# Side-chain swaps in a minibinder against a PBP family phospholipid-binding protein

The target was a PBP family phospholipid-binding protein.

Target sequence: MTLLGRLLKNRKADPALAAWHLPNLQGPESPTLTLTSRQFGDGETMPLEQCAKHIGGKDLSPHLDWTGLPTGTAQLLLVVEDIDVPMSKPAVHCVALIDPTAGPLEPGALAARQPAPGVRPLRATIGRGYHGPGPIKGHGPHRYVFQVFALGAALPDAPAGTPLDRARPRALLAAVTAPVLGRARLTGVYER

Starting binder sequence: MSEEERLEDKIVRLADELVEEAEAEMDAEEGGRTYPHSHTDARRVLFHLFFSDEVFDLLMRLRR

All structures and outcomes below were predicted by a model, and none was verified by measurement.

## Glu8→Ala and Phe47→Lys

Glu8, in the binder's first helix, lay against target Leu7 and Arg11, while loop residue Phe47 grazed target Ile126. The double swap ranked better than the start and became the incumbent.

Ala8 kept both neighbors, Lys47 leaned on Ile126, and binder Glu5 gained a backbone hydrogen bond to Arg11. A smaller residue may have let the helix settle, but neither swap was tested alone.

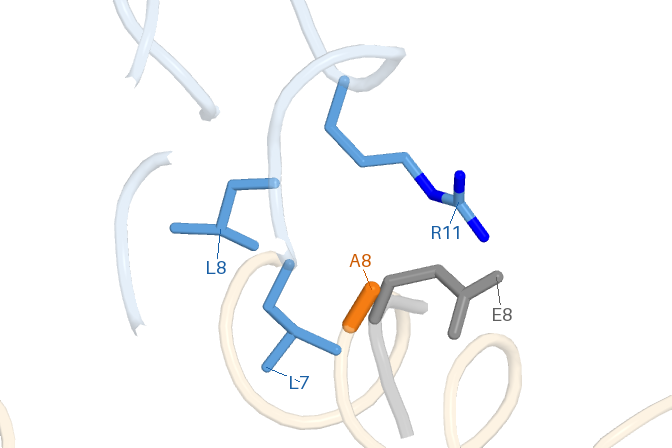
Glu8→Ala, with the old side chain gray, the new one orange, and target Leu7, Leu8 and Arg11 blue. The close-ups each come from a single predicted structure, whose polar contacts are dashed; the description keeps to bonds found in a majority of the models.

## Phe56→Ile

The binder's loop residue Phe56 rested on target Leu4. Isoleucine ranked about the same, so the incumbent stayed. Ile56 still met Leu4, suggesting that this contact did not require a ring, although binder Phe51 lost its backbone hydrogen bond to target His54.

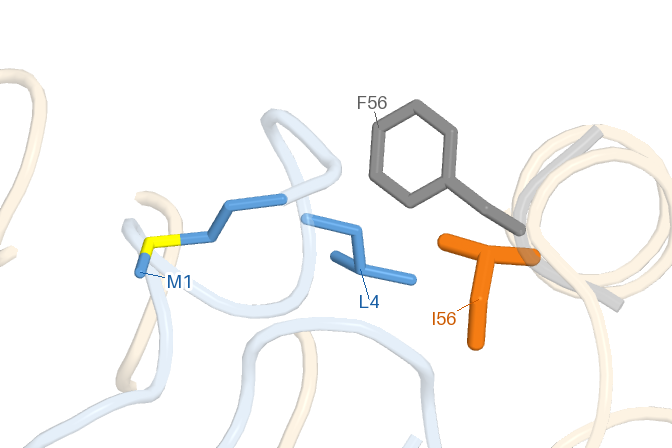
Phe56→Ile beside target Met1 and Leu4.

## Met26→Trp

Met26, on the binder's helix, touched target Arg123 and Gly127. The variant was level with the incumbent and was set aside. Tryptophan also reached target Arg128, a gain perhaps offset by a lost backbone hydrogen bond between binder Phe51 and target Gly134.

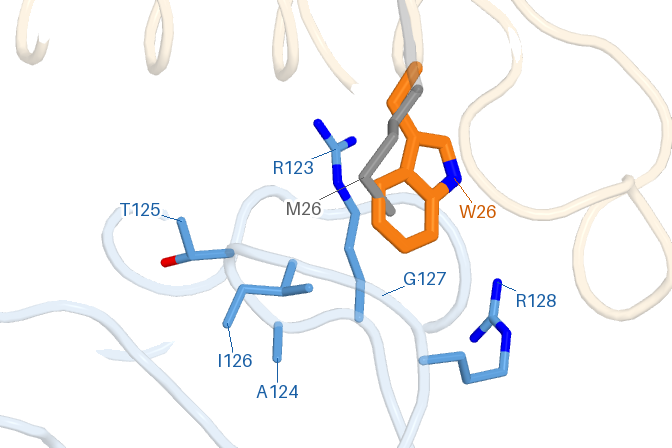
Met26→Trp along the target loop from Arg123 to Arg128.

## Met26→Gln

The same methionine, beside target Arg123 and Gly127, next became a polar residue of similar length. The ranking hardly moved, and Met26 remained. Glutamine kept both contacts and hydrogen-bonded to the Gly127 backbone, but the binder's loop lost contacts elsewhere. A new hydrogen bond often gains little, because it replaces bonds to water.

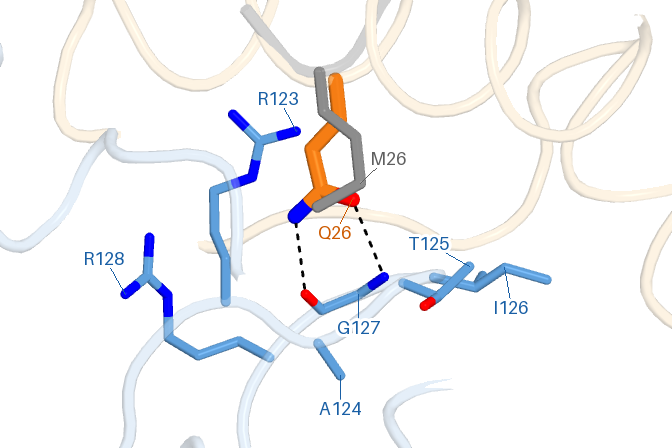
Met26→Gln with target residues Arg123 through Arg128.

## Asp53→Pro

In the incumbent, binder loop residue Asp53 contacted target Met1 and Lys137. Proline was neither superior nor inferior by the score and was not adopted. It had no lasting target contact, while binder Glu30 gained a salt bridge to target Arg128. The aspartate's contacts were probably minor or replaceable.

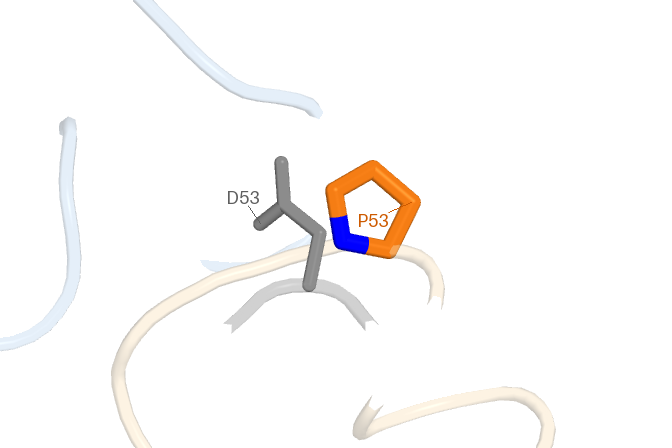
Asp53→Pro, with the old binder laid onto the new pose and no target residue near enough to draw.

## Ala8→Val

Binder Ala8 sat against target Leu7 and Arg11. Valine made no real difference to the ranking, so alanine stayed. The branched side chain added target Leu8, but binder Glu5 lost its backbone bond to Arg11, possibly an even trade.

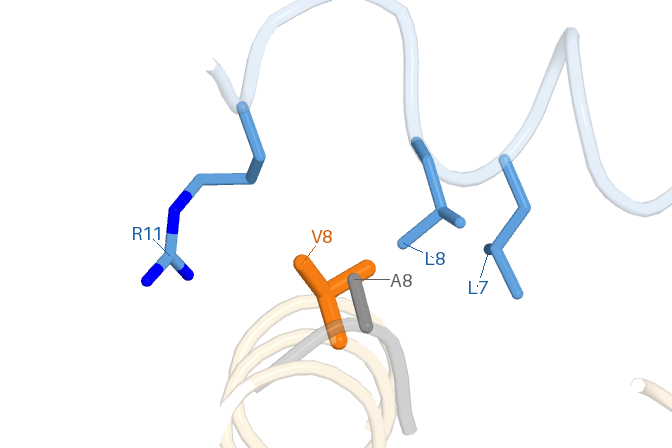
Ala8→Val among target Leu7, Leu8 and Arg11.

## Ala15→Val

From the middle of the binder's helix, Ala15 only brushed target Pro86 and Met87. This variant also ranked alongside the incumbent without replacing it. Valine made fuller contact with Met87, but the extra nonpolar surface was apparently too small to matter.

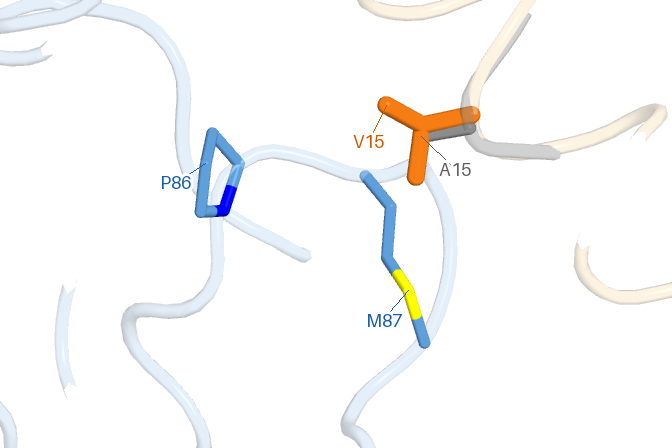
Ala15→Val facing target Pro86 and Met87.

## Ala8→Gln

A longer, polar side chain replaced binder Ala8 next to target Leu7 and Arg11. The result was a near tie, and the incumbent held.

Glutamine hydrogen-bonded to the target's Leu7 backbone and Arg11 and touched Leu8, while binder Glu5 and Phe51 lost backbone hydrogen bonds. With alanine, valine and glutamine ranking alike, this position seemed tolerant of varied neutral residues.

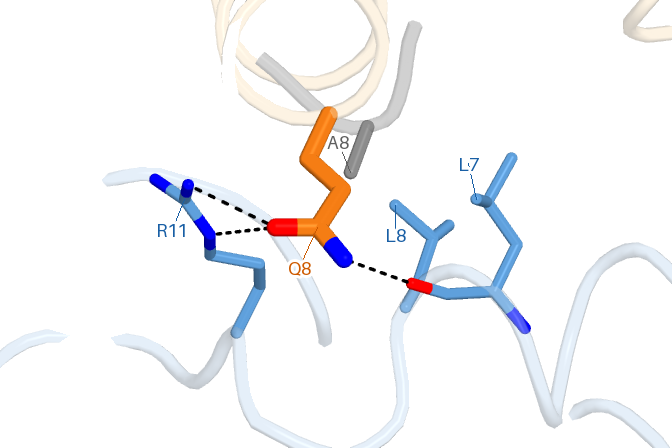
Ala8→Gln near target Leu7, Leu8 and Arg11.

## Leu46→Phe

Leu46, in the binder's loop, leaned on target Thr125. Phenylalanine was comparable by the score and was not carried forward. Its ring touched target Ile126 as well, so there seemed to be room for more bulk but little reward for it.

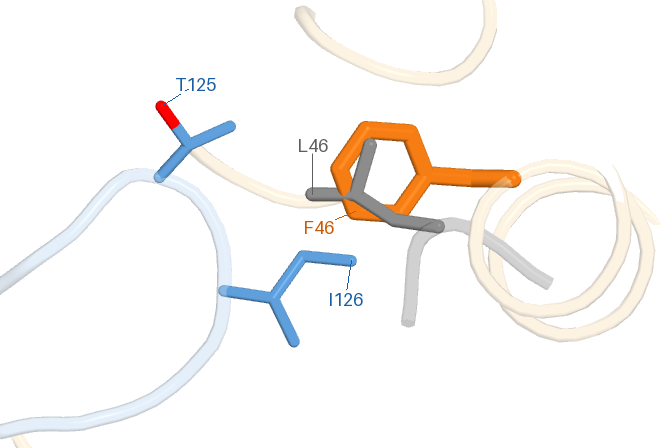
Leu46→Phe beside target Thr125 and Ile126.

## Glu23→Ala and Met26→Gln

On the binder's helix, Glu23 formed a salt bridge with target Arg168 and a backbone hydrogen bond to Arg123, while Met26 touched target Arg123 and Gly127. Together the swaps left the ranking about where it was, and neither was kept.

Ala23 lost the salt bridge but retained the backbone bond and contact with Arg168. Gln26 again bonded to the Gly127 backbone. The bridge may have been dispensable because other binder acids lay near Arg168.

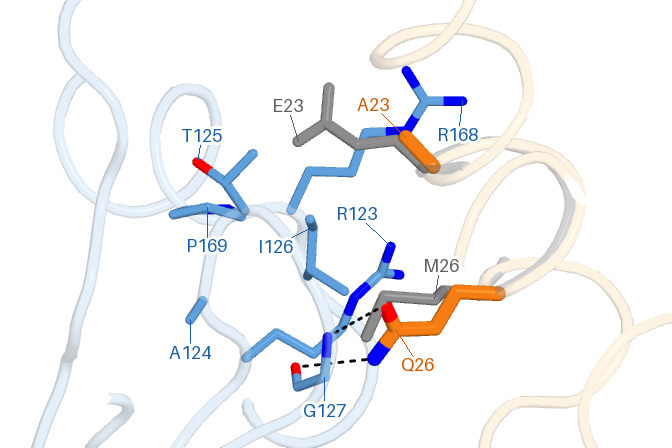
Glu23→Ala and Met26→Gln with target Arg123, Gly127 and Arg168.

## Gly31→Ala

Gly31, late in the binder's helix, had no stable contact with the target. Alanine proved superior by the score, and this variant became the incumbent.

Ala31 only skimmed target Arg166, but the binder shifted its pose. Binder Glu30 formed a salt bridge with target Arg128, Arg44 bonded to the target's Ile126 backbone, and Val45 met target Thr125, while Met26 and Leu46 lost contacts. Alanine favors helices more than glycine does, so the benefit plausibly came from a firmer helix and its new seating.

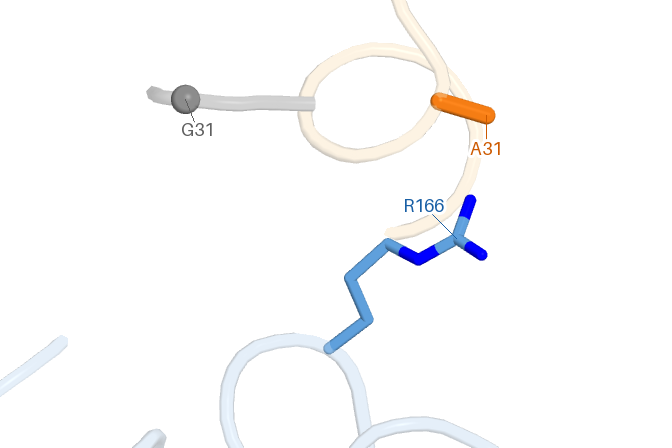
Gly31→Ala near target Arg166, with the old binder laid onto the new pose.

## Leu7→Ser and Asp16→Leu

The binder's Leu7 lay against the target's own Leu7. Further along the helix, Asp16 hydrogen-bonded to both the backbone and side chain of target Ser88. This variant ranked far worse and was discarded.

The model could not place the binder reliably, so no new contacts could be read. Serine presumably weakened a hydrophobic contact, and a leucine side chain cannot make aspartate's hydrogen bonds. Either swap, or both, could have caused the drop.

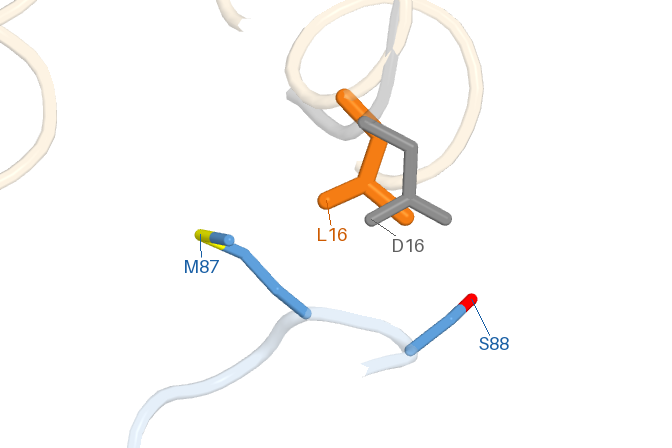
Asp16→Leu by target Met87 and Ser88, with the variant laid onto the earlier design's pose.

## Glu30→Pro and Phe50→Tyr

Binder helix residue Glu30 paired with target Arg128 and touched Arg166. In the binder's loop, Phe50 nestled among target Val85, Pro86, Met87 and Ile136. The variant was inferior by the score, leaving the incumbent in place.

The pose shifted, Pro30 lacked the salt bridge, and Tyr50 contacted target Val85, Met87, Ala91 and Ile126. Binder Arg44 and Val45 lost their hold on the target loop. Proline may have disturbed the helix, or the hydroxyl may have suited the nonpolar patch poorly; the pair could not separate these effects.

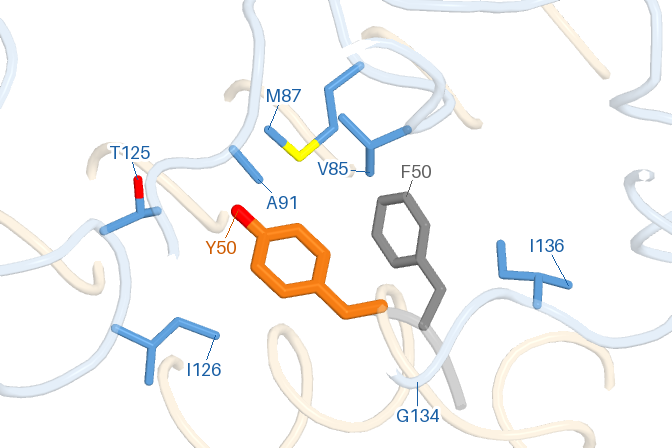
Phe50→Tyr among target Val85, Met87, Ala91, Ile126 and Ile136.

## Phe51→Ser

In the incumbent's pose, binder loop residue Phe51 rested against target Ile55 and Arg192. Serine ranked better and was carried into a new incumbent.

Ser51 hydrogen-bonded to target His54 and the Gly134 backbone, and neighboring Phe50 gained contact with target Leu8. A small hydroxyl-bearing side chain likely fitted these polar partners better than the bulky ring could.

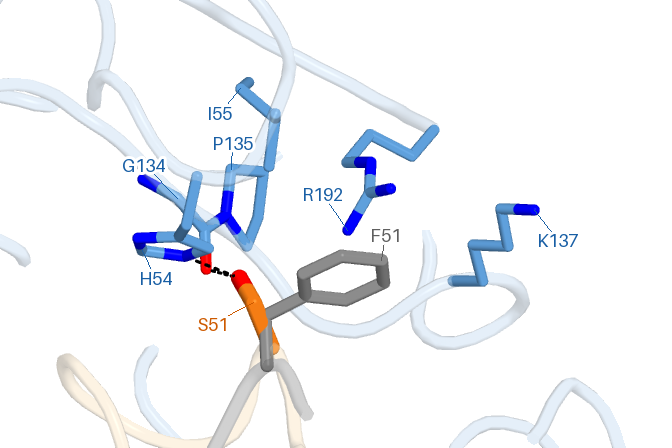
Phe51→Ser with target His54, Ile55, Gly134 and Arg192.

## Ala24→Glu

Ala24, on the binder's helix, was only just in reach of target Arg168. The ranking was essentially unchanged, and alanine was retained. Glutamate remained equally marginal and formed no salt bridge, suggesting that an opposite charge was of little use without suitable geometry.

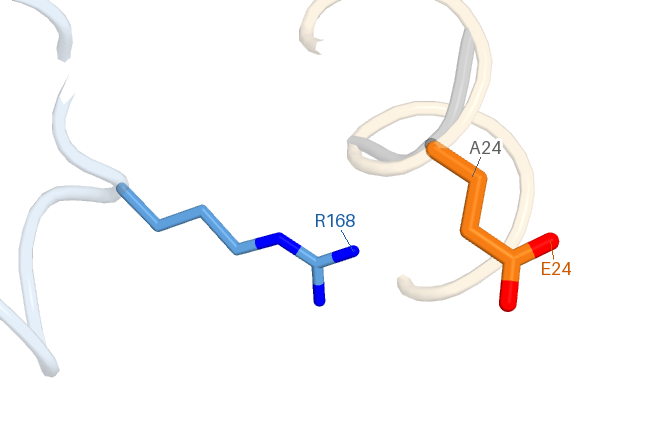
Ala24→Glu near target Arg168.

## Asp9→Ala and Glu23→Asp

Both binder helix residues made salt bridges, Asp9 with target Arg11 and Glu23 with target Arg168. By the score this variant was far inferior, and it was dropped.

Ala9 scarcely reached Arg11, whereas Asp23 bridged to both target Arg123 and Arg168. Binder Arg44 and Val45 lost their contacts around target Ile126. Losing the Arg11 bridge was a plausible cause, but the shorter acid at position 23 might also have pulled the interface out of register.

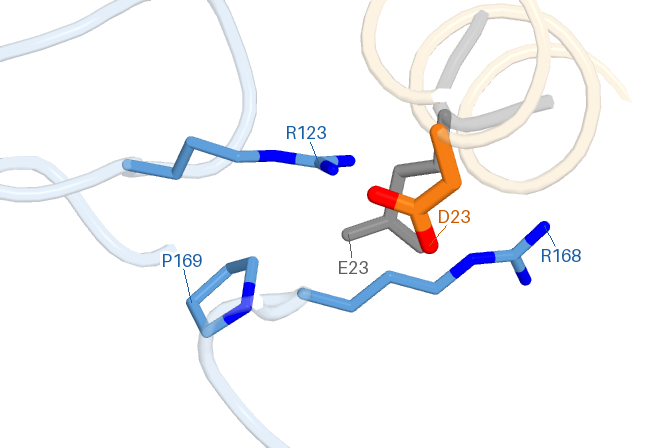
Glu23→Asp beside target Arg123, Arg168 and Pro169.

## Arg44→Lys

Arg44, in the binder's loop, hydrogen-bonded to the backbone of target Ile126. Lysine ranked about equally, and the incumbent stood. Lys44 kept the charge but made no persistent target contact, so that bond alone probably contributed little.

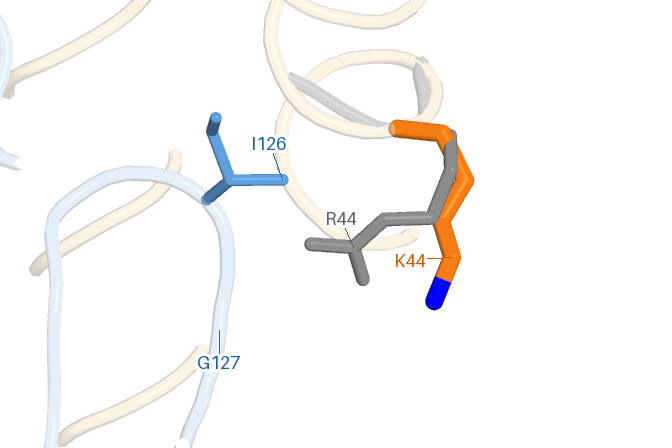
Arg44→Lys next to target Ile126 and Gly127.

## The final design and what the target wants

The best design carried Glu8→Ala, Gly31→Ala, Phe47→Lys and Phe51→Ser. It ranked far better than the start, and its interface was predicted with confidence.

Final binder sequence: MSEEERLADKIVRLADELVEEAEAEMDAEEAGRTYPHSHTDARRVLKHLFSSDEVFDLLMRLRR

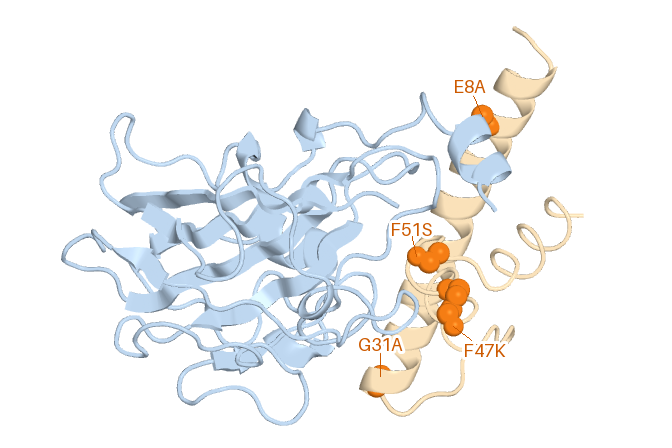
The whole final complex, with the target pale blue, the binder pale orange, and side chains that differ from the start as orange spheres.

The predictions favored a helix combining nonpolar and acidic side chains. Binder Leu7, Ile11, Val12 and Val19 covered the target's Leu7, Leu8 and Met87. Binder Asp9 paired with target Arg11, and Asp16 bonded to target Ser88. Further along, binder Glu20, Glu23, Asp27 and Glu30 met the target's cluster of Arg123, Arg128 and Arg168. At binder position 31, alanine was preferred to glycine despite hardly touching the target.

In the binder's loop, the favored design placed hydrophobic Val45 and Leu49 against target Ile126, His48 near target His54 and His131, and Phe50 on the nonpolar patch around target Met87 and Ile136. Small, polar serine was preferred to phenylalanine at position 51.

The predictions argued against three paired changes: Leu7→Ser with Asp16→Leu, Asp9→Ala with Glu23→Asp, and, less severely, Glu30→Pro with Phe50→Tyr. Extra bulk at binder positions 8, 15, 26 and 46 added contacts without improving the ranking, so more contact alone did not imply stronger predicted binding.